The target is a secreted protein from Cystobacter, and the sequence used here may be just one domain of it.

Target sequence: MSKTFLSAVLALTLSATTASADPYWYAIAPAEECKCDGFRTYTGWLTGVPEGQSSTEACYNTPATINNHVFSGADRCIKIGIQVGYFDVGDASCSSTGTDPSLWSCYQDPASTDPACQICQRKLNCDTGQIKRTC

The binding site spans several strands and their neighboring loops. Facing it is a minibinder of 72 residues.

Starting binder: MILKIKVKKNDKTYYAEVEIEDEDFELLKKEGVGALPLYLKDPDTDDEVFAINHYRSKGDKLVTVDGVEIKR

Structure prediction before any mutation:
């Protein structure tokens, strides 16, 4: 009498650790300067993009909340080793009544030899700016 | 292209190299200001630290403004 026992087949279930967690923004930080009137650019590092997904596509489609402003994805995406997202965020310190010194882009008046005589352009709407002279 | 970057933090100079496509380098310049995510090598200990390093554009050049250590 030959009884063939298929001894317990240990189903080795490889725990596929599916890193299918949603992508998220890591290390969101403000730029030191205002981008333009009322806005400051923030940058973040896109993390947790599933293998096989475009990091650029995820960058445009991964939500963020920055300084109480909600974004459905980054405004601009640049790959610098890793995927970086750029967000233009409302910032009251960059407004027309703000105190941030970076609201003005200044250079010496080329018609003057006095280094204190500057032409300053206010960063408005990122496309145009108000101009003033300090001399 | 390979960007070679020096970052000064706590009176110590760290070094990084990052490969970037020419098109992405132009986009960095166009941004005017922003961040450079870098693995910085400590010259004394050989440890690597991931840090955010700020930059700004000056004409056709990028200039680092500050170094920021990212929490481990």
């Amino acid at each position: 009498m030959s009884k063939t026992f298929l001894s317990a087949v240990l189903a080795l279930t490889l725990s596929a650790t599916t890193a299918s967690a949603d992508p998220y923004w890591y290390a969101i930080a403000p730029a030191e300067e205002c981008k333009c009137d009322g806005f400051r650019t923030y940058t973040g590092w896109l993390t947790g993009v599933p293998e096989g997904q475009s990091s650029t596509e995820a960058c445009y489609n991964t939500p963020a909340t920055i300084n109480n402003h909600v974004f459905s994805g980054a405004d601009r995406c640049i790959k610098i080793g890793i995927q970086v997202g750029y967000f233009d965020v409302g910032d009251a310190s960059c407004s027309s009544t703000g105190t941030d010194p970076s609201l003005w882009s200044c250079y010496q008046d080329p018609a003057s030899t006095d280094p204190a005589c500057q032409i300053c352009q206010r960063k408005l709407n990122c496309d145009t700016g108000q101009i003033k002279r300090t001399c | 292209m390979i960007l070679k970057i020096k970052v000064k933090k706590n009176d110590k100079t760290y070094y990084a190299e990052v490969e970037i496509e020419d098109e992405d380098f132009e986009l960095l310049k166009k941004e005017g200001v922003g961040a450079l995510p870098l693995y910085l090598k400590d010259p004394d200990t050989d440890d690597e630290v991931f840090a955010i390093n700020h930059y700004r554009s000056k004409g056709d050049k990028l200039v680092t403004v500050d170094g920021v250590e990212i929490k481990r």

The target offers aromatic side chains (Y26, W45, Y86), aliphatic ones (I78, I80, I82, V84), acids (E32, E33, D88) and bases (K35, R76, K79). Every structure and every verdict on binding here comes from computation, not measurement. All changes are made in the binder, and each design is built from, and compared with, the best design so far.

What happens with P37->A and R56->Y? The strand residue P37 rests against the target's W45, I82 and V84, while R56, on another strand, forms salt bridges with the target's E32 and E33.

Result: Predicted affinity decreases, so the starting binder stays. The alanine reaches only I82, and the tyrosine lies against E33 with no charge to pair with it. Binder V33 also loses touch with E33. Poorer packing and lost charge pairing probably both contribute.

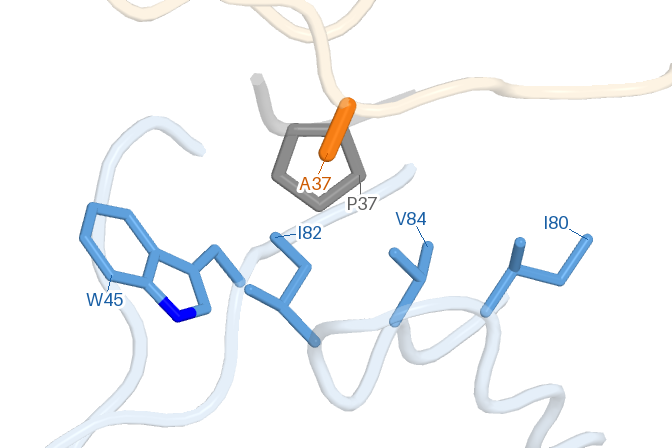
P37->A near target W45, I80, I82 and V84, with the old side chain gray, the new one orange and target residues blue. Dashes in these pictures mark polar contacts in a single prediction; the description keeps to bonds found in a majority of the models.

How does a design with D24->E, E31->D, Y55->R and V65->I fare? Helix residue D24 touches target I78, and loop residue E31 pairs with target R76 and leans on Y86. Y55 and V65 only graze the target's Y86 and E32, respectively.

Result: It is predicted to bind far worse and is dropped. The model cannot place it reliably, so no new contacts can be read. Swapping aspartate and glutamate keeps the charge but alters the reach, which may matter here.

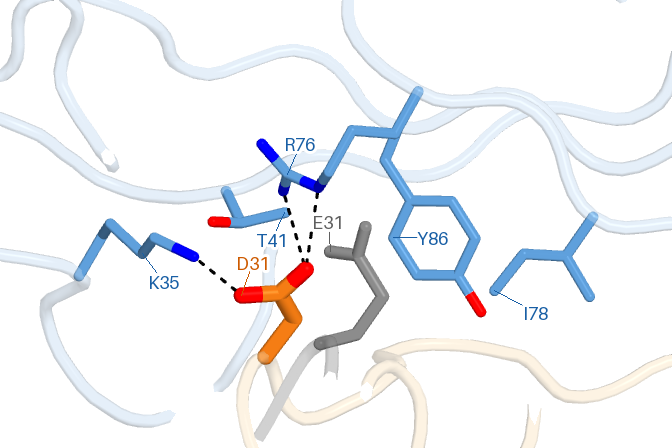
E31->D with target K35, T41, R76, I78 and Y86.

What about I20->V, E31->V, F50->V and K71->P? Strand residue I20 meets target I80, E31 pairs with target R76, and F50, also on a strand, sits against target Y26 and W45. K71, in a loop, has no lasting contact.

Result: This design is less likely to bind, by the model, and is set aside. Its position on the target is uncertain, but it plausibly suffers from shrinking hydrophobic side chains while removing a paired charge.

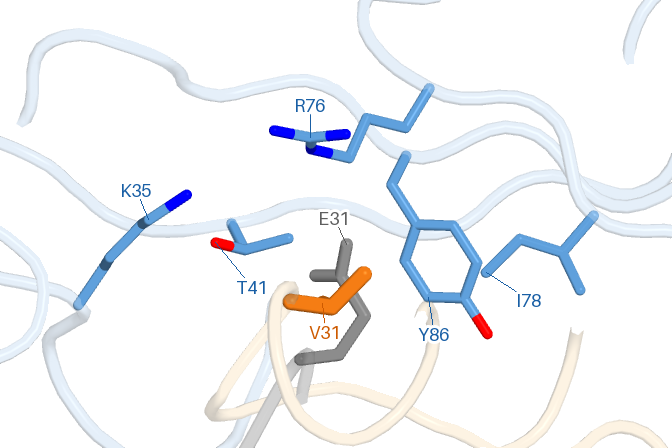
E31->V among target K35, T41, R76, I78 and Y86.

What do the glutamines of L28->Q and R56->Q do? Helix residue L28 lies against target I80, and R56 pairs with the target's acidic E32 and E33.

Result: Predicted affinity falls sharply, and neither change is kept. No dependable complex emerges. Being polar and neutral, glutamine probably replaces neither leucine's oily surface nor arginine's charge.

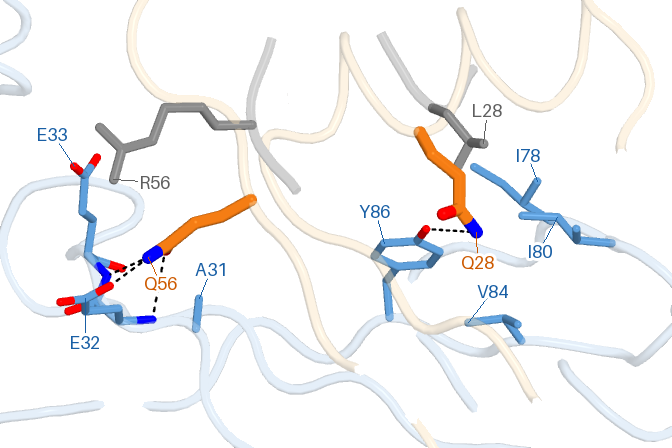
L28->Q and R56->Q with target E32, E33, I78 and I80.

How do I20->R and R56->A play out? I20 makes hydrophobic contact with target I80, while R56 supplies the salt bridges to the target's acidic loop.

Result: The pair is predicted to be severely damaging and is discarded. Without a trustworthy structure, we can only infer that a charge beside I80, the missing salt bridges, or both are costly.

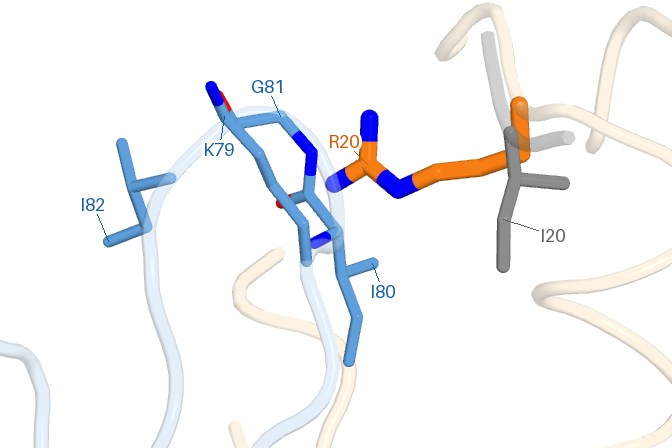
I20->R laid onto the earlier design's pose, near target K79, I80, G81 and I82.

What follows from I20->F and P37->G? I20 adjoins target I80, and P37 nestles among target W45, I82 and V84.

Result: The combination is computed to be unfavorable and is not kept. The binding arrangement is unresolved. Glycine removes proline's ring and loosens the backbone, and phenylalanine may fit poorly where isoleucine sat.

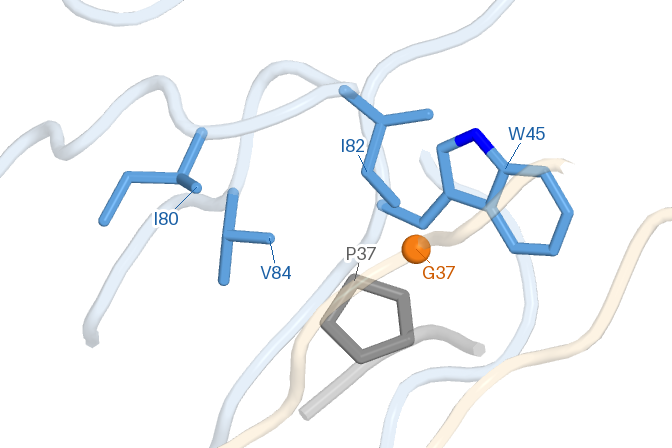
P37->G beside target W45, I80, I82 and V84.

Where do D24->E, L28->W, I52->F and Y55->I lead? On the helix, D24 and L28 touch target I78 and I80, respectively. On a strand, I52 meets target W45 and Y55 brushes target Y86.

Result: The design is much less likely to bind, by the model, and is rejected. Its contacts cannot be assigned with confidence. Most of these changes add bulk, so crowding is one possible cause.

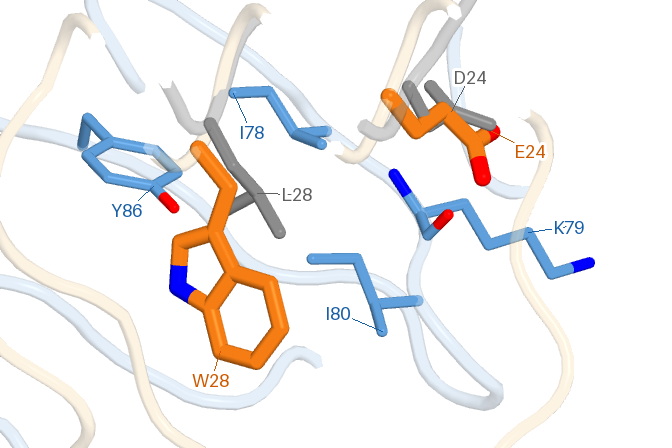
L28->W and D24->E with target I78, K79, I80 and Y86.

What is the effect of D24->L with F50->A? D24 lies beside target I78, and the ring of F50 meets the target's Y26 and W45.

Result: Predicted affinity decreases greatly, and the starting binder stands. The model settles on no clear placement. Leucine might seem a natural partner for I78, but any benefit could be outweighed by losing the acid or the aromatic ring.

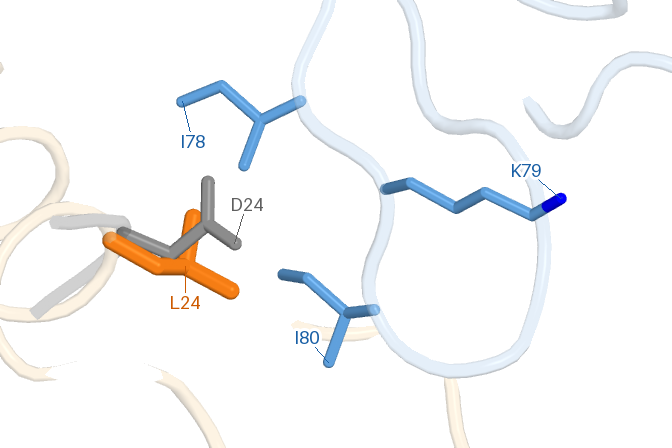
D24->L next to target I78, K79 and I80.

How does the binder respond to E31->A and A35->S? E31 contacts target R76 and Y86, and strand residue A35 sits against target T43.

Result: It is predicted to bind worse, so both changes are dropped. The geometry is in doubt, though alanine cannot keep the salt bridge to R76, and serine may bring a hydroxyl with no partner.

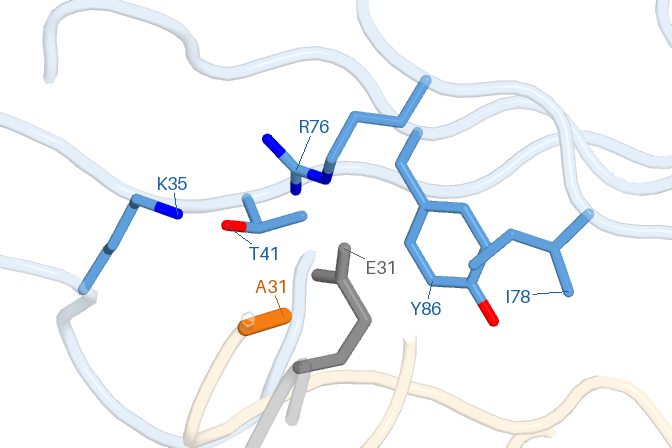
E31->A with target K35, T41, R76, I78 and Y86.

What comes of Y39->F and V65->R? Strand residue Y39 has no consistent target contact, and loop residue V65 just brushes target E32.

Result: Predicted affinity increases, and this becomes the best design so far. F39 now lies against target W45, which binder P37 no longer touches, and R65 forms a salt bridge with target E32. Binder D24 also gains a hydrogen bond to the backbone of target K79. Shedding the hydroxyl may let the ring settle against tryptophan, and arginine has the length and charge to reach the acid. Either could account for the gain.

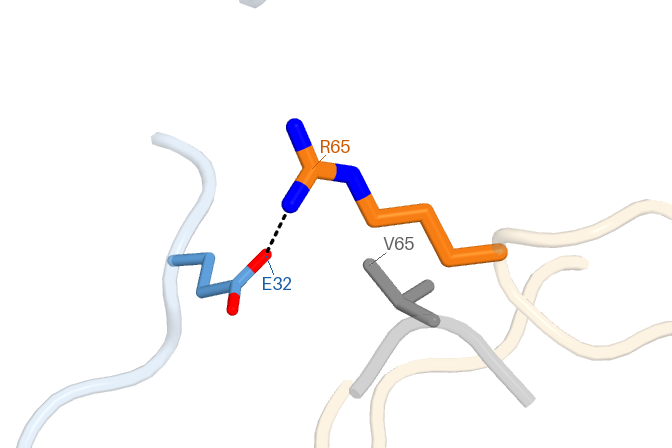
V65->R beside target E32.

What do D24->T and H54->Y bring? D24 touches target I78 and K79 and hydrogen-bonds to the K79 backbone. Strand residue H54 rests on target A31 and E32, bonding to the E32 backbone.

Result: They are computed to be unfavorable and are not retained. The threonine only skims I78 and K79, and the tyrosine hardly reaches target P30. A backbone hydrogen bond between binder E19 and target G81 also disappears. The lost bonds to the target's backbone are a likely cause.

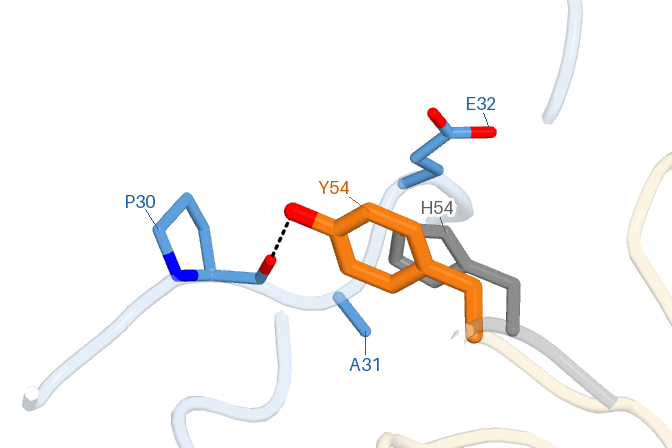
H54->Y near target P30, A31 and E32.

What if the changes are L28->K and V33->M? L28 lies against target I78 and I80, and strand residue V33 touches target E33.

Result: Binding is predicted to be far worse, and the design is abandoned. No reliable arrangement is found. Lysine would put a charge against isoleucines, a probable mismatch, though the longer methionine could share the blame.

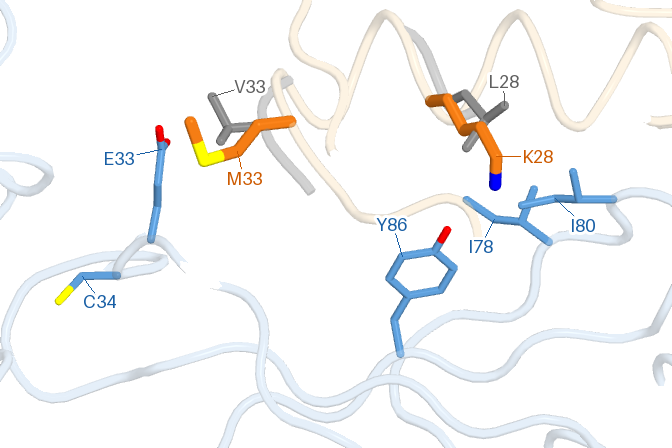
L28->K and V33->M laid onto the earlier design's pose, with target E33, C34, I78, I80 and Y86.

How do L27->K, E31->R, P37->T and R65->K fare together? Helix residue L27 touches target I78, E31 pairs with target K35 and R76, P37 meets target V84, and R65 pairs with target E32.

Result: The set is predicted to be highly damaging and is discarded. The complex is too uncertain to inspect. Reversing the charge beside the target's K35 and R76 should cause repulsion, but that is only one of several suspects.

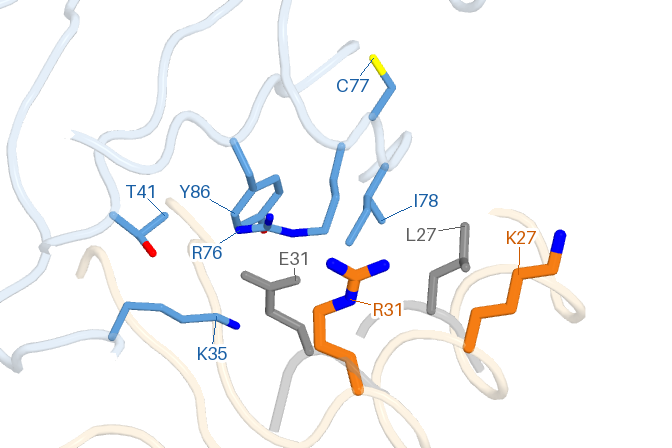
E31->R and L27->K laid onto the earlier design's pose, near target K35, R76, I78 and Y86.

What happens with V33->S and H54->Q? V33 sits against target E33, while H54 contacts target A31 and E32 and hydrogen-bonds to the E32 backbone.

Result: The design is predicted to bind better, and both changes carry forward. Q54 keeps the histidine's contacts, hydrogen bond included, and S33 only grazes target E33. The contacts do not explain the gain, although a small polar residue may be more comfortable than valine beside an acid.

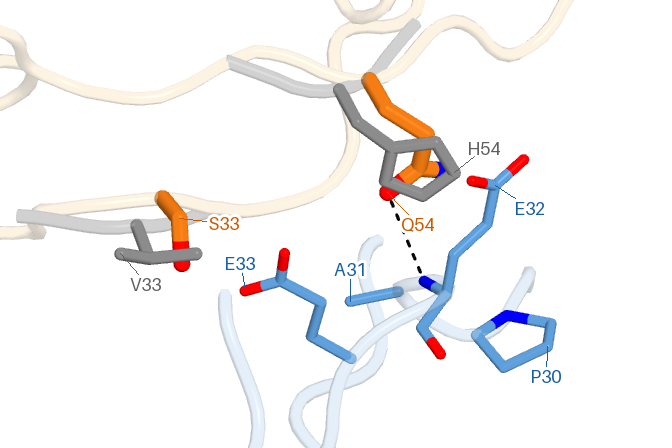
H54->Q and V33->S with target P30, A31, E32 and E33.

What about D24->P and Q54->M? Both existing residues hydrogen-bond to the target's backbone, D24 at K79 and Q54 at E32.

Result: Predicted affinity drops steeply, leaving the best design so far in place. The proline makes only glancing contact with target I78 and K79. The methionine touches target A31, E32 and E33 but forms no hydrogen bond. Its packing apparently cannot make up for the lost bonds, and proline may also disturb the helix.

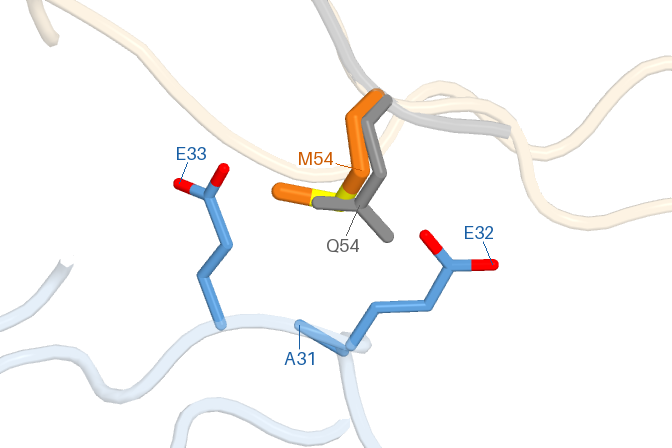
Q54->M near target A31, E32 and E33, with the old binder laid onto the new pose.

How do E31->A and P37->E turn out? E31 forms salt bridges with target K35 and R76 and leans on target Y86, while P37 rests against target I82 and V84.

Result: The pair is computed to be strongly unfavorable and is dropped. The model offers no convincing placement. Alanine gives up the salt bridges, and glutamate would push a charge into a hydrophobic patch, so either change could be responsible.

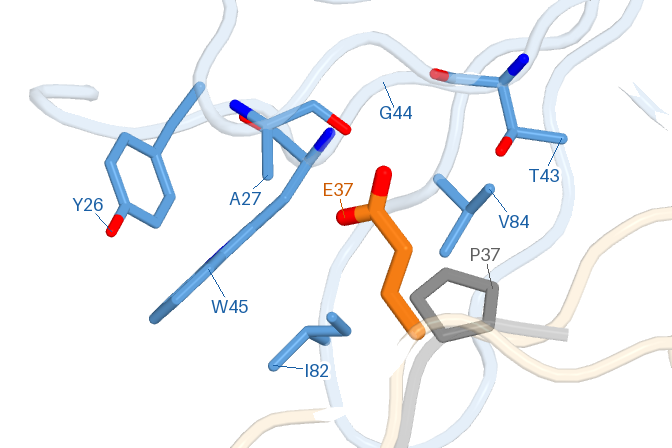
P37->E laid onto the earlier design's pose, near target T43, W45, I82 and V84.

Where do D24->S and I52->Y take the design? D24 leans on target I78 and K79 while bonding to the K79 backbone, and I52 now touches target A29.

Result: It is less likely to bind, by the model, and is not kept. The serine preserves the hydrogen bond but not the packing. The tyrosine contacts target A27 and A29 and bonds to the A27 backbone, while binder I20 and P37 pick up target I80 and T43, respectively. However, the backbone bond from binder E19 to target G81 is lost. These mixed contacts give no clear explanation.

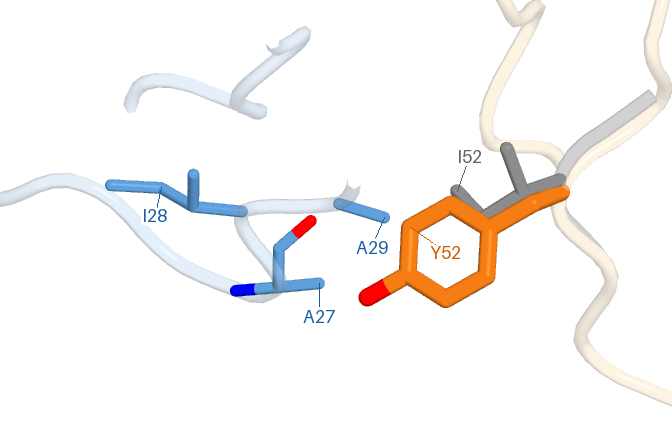
I52->Y beside target A27, I28 and A29.

What is the effect of G34->A and A35->P, neighbors on a strand? G34 scarcely reaches target A31, and A35 touches target T43 while its backbone hydrogen-bonds to target Y86.

Result: The pair is predicted to be advantageous and joins the best design so far. A34 meets target Y86, and P35 fits against target P30, A31 and T43. Binder F39 adds contact with target I82, although D24 loses its bond to target K79. Added nonpolar surface and a stiffer backbone may both help.

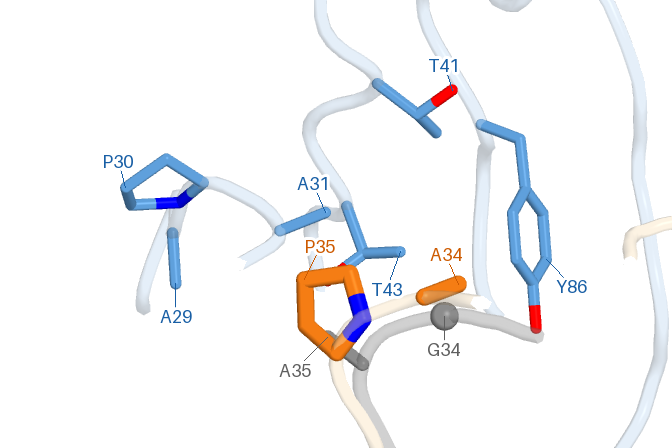
A35->P and G34->A with target P30, A31, T43 and Y86.

What follows from L27->F, K30->S, G32->P and N53->V? L27 touches target I78, whereas K30 on the helix, G32 in a loop and N53 on a strand make no lasting contact.

Result: Predicted affinity increases, and all four changes are kept. The binder shifts on the target. F27 spreads across target R76, I78 and Y86, P32 meets target K35, and S30 and V53 still lack regular partners. Binder D24 now pairs with target R76 and regains its bond to the K79 backbone, while E31 loses its salt bridge to R76 and its backbone bond to K35. Binder I20 picks up target I80 as L28 leaves it. The broader ring and a stiffer loop may help, but no single change can be credited.

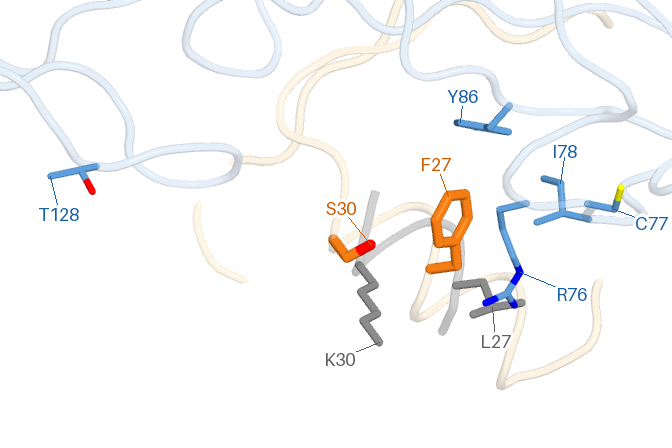
L27->F and K30->S with target R76, C77, I78 and Y86.

This last design is the best overall. It is predicted to bind far better than the starting binder, and its interface is modelled with confidence.

Final binder: MILKIKVKKNDKTYYAEVEIEDEDFEFLKSEPSAPLPLFLKDPDTDDEVFAIVQYRSKGDKLVTRDGVEIKR

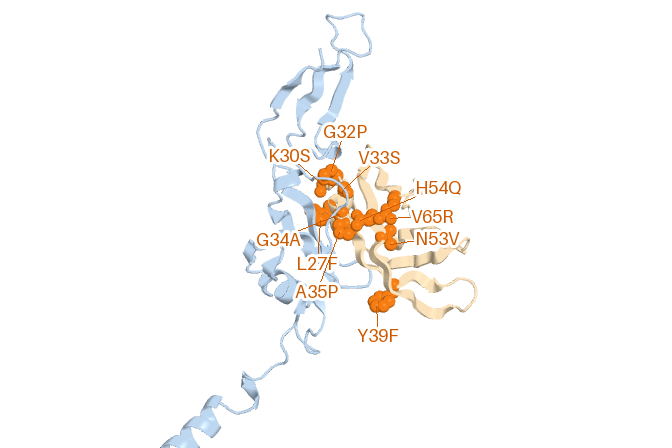
The whole final complex, with the target pale blue, the binder pale orange and the side chains that differ from the start as orange spheres.

What, then, does this target want from a binder? Because the changes came in groups, each preference is an inference. The predictions favor a hydrophobic center: aliphatic V18, I20, L36 and L38 around target I80, F27 and L28 over target I78 and Y86, and the rings of P37, F39 and F50 against target W45. Compact A34 and P35 fill in beside target Y86 and T43, respectively.

Around that center, they favor matched charges and hydrogen bonds. Acidic D24 and E31 face target R76 and K35, basic R56 and R65 face target E33 and E32, and polar Q54 bonds to the backbone of the target's acidic loop. They disfavor designs that put charges at binder positions 20, 27, 28 or 37, shrink F50, replace D24, E31 or R56, or give up the hydrogen bond at position 54.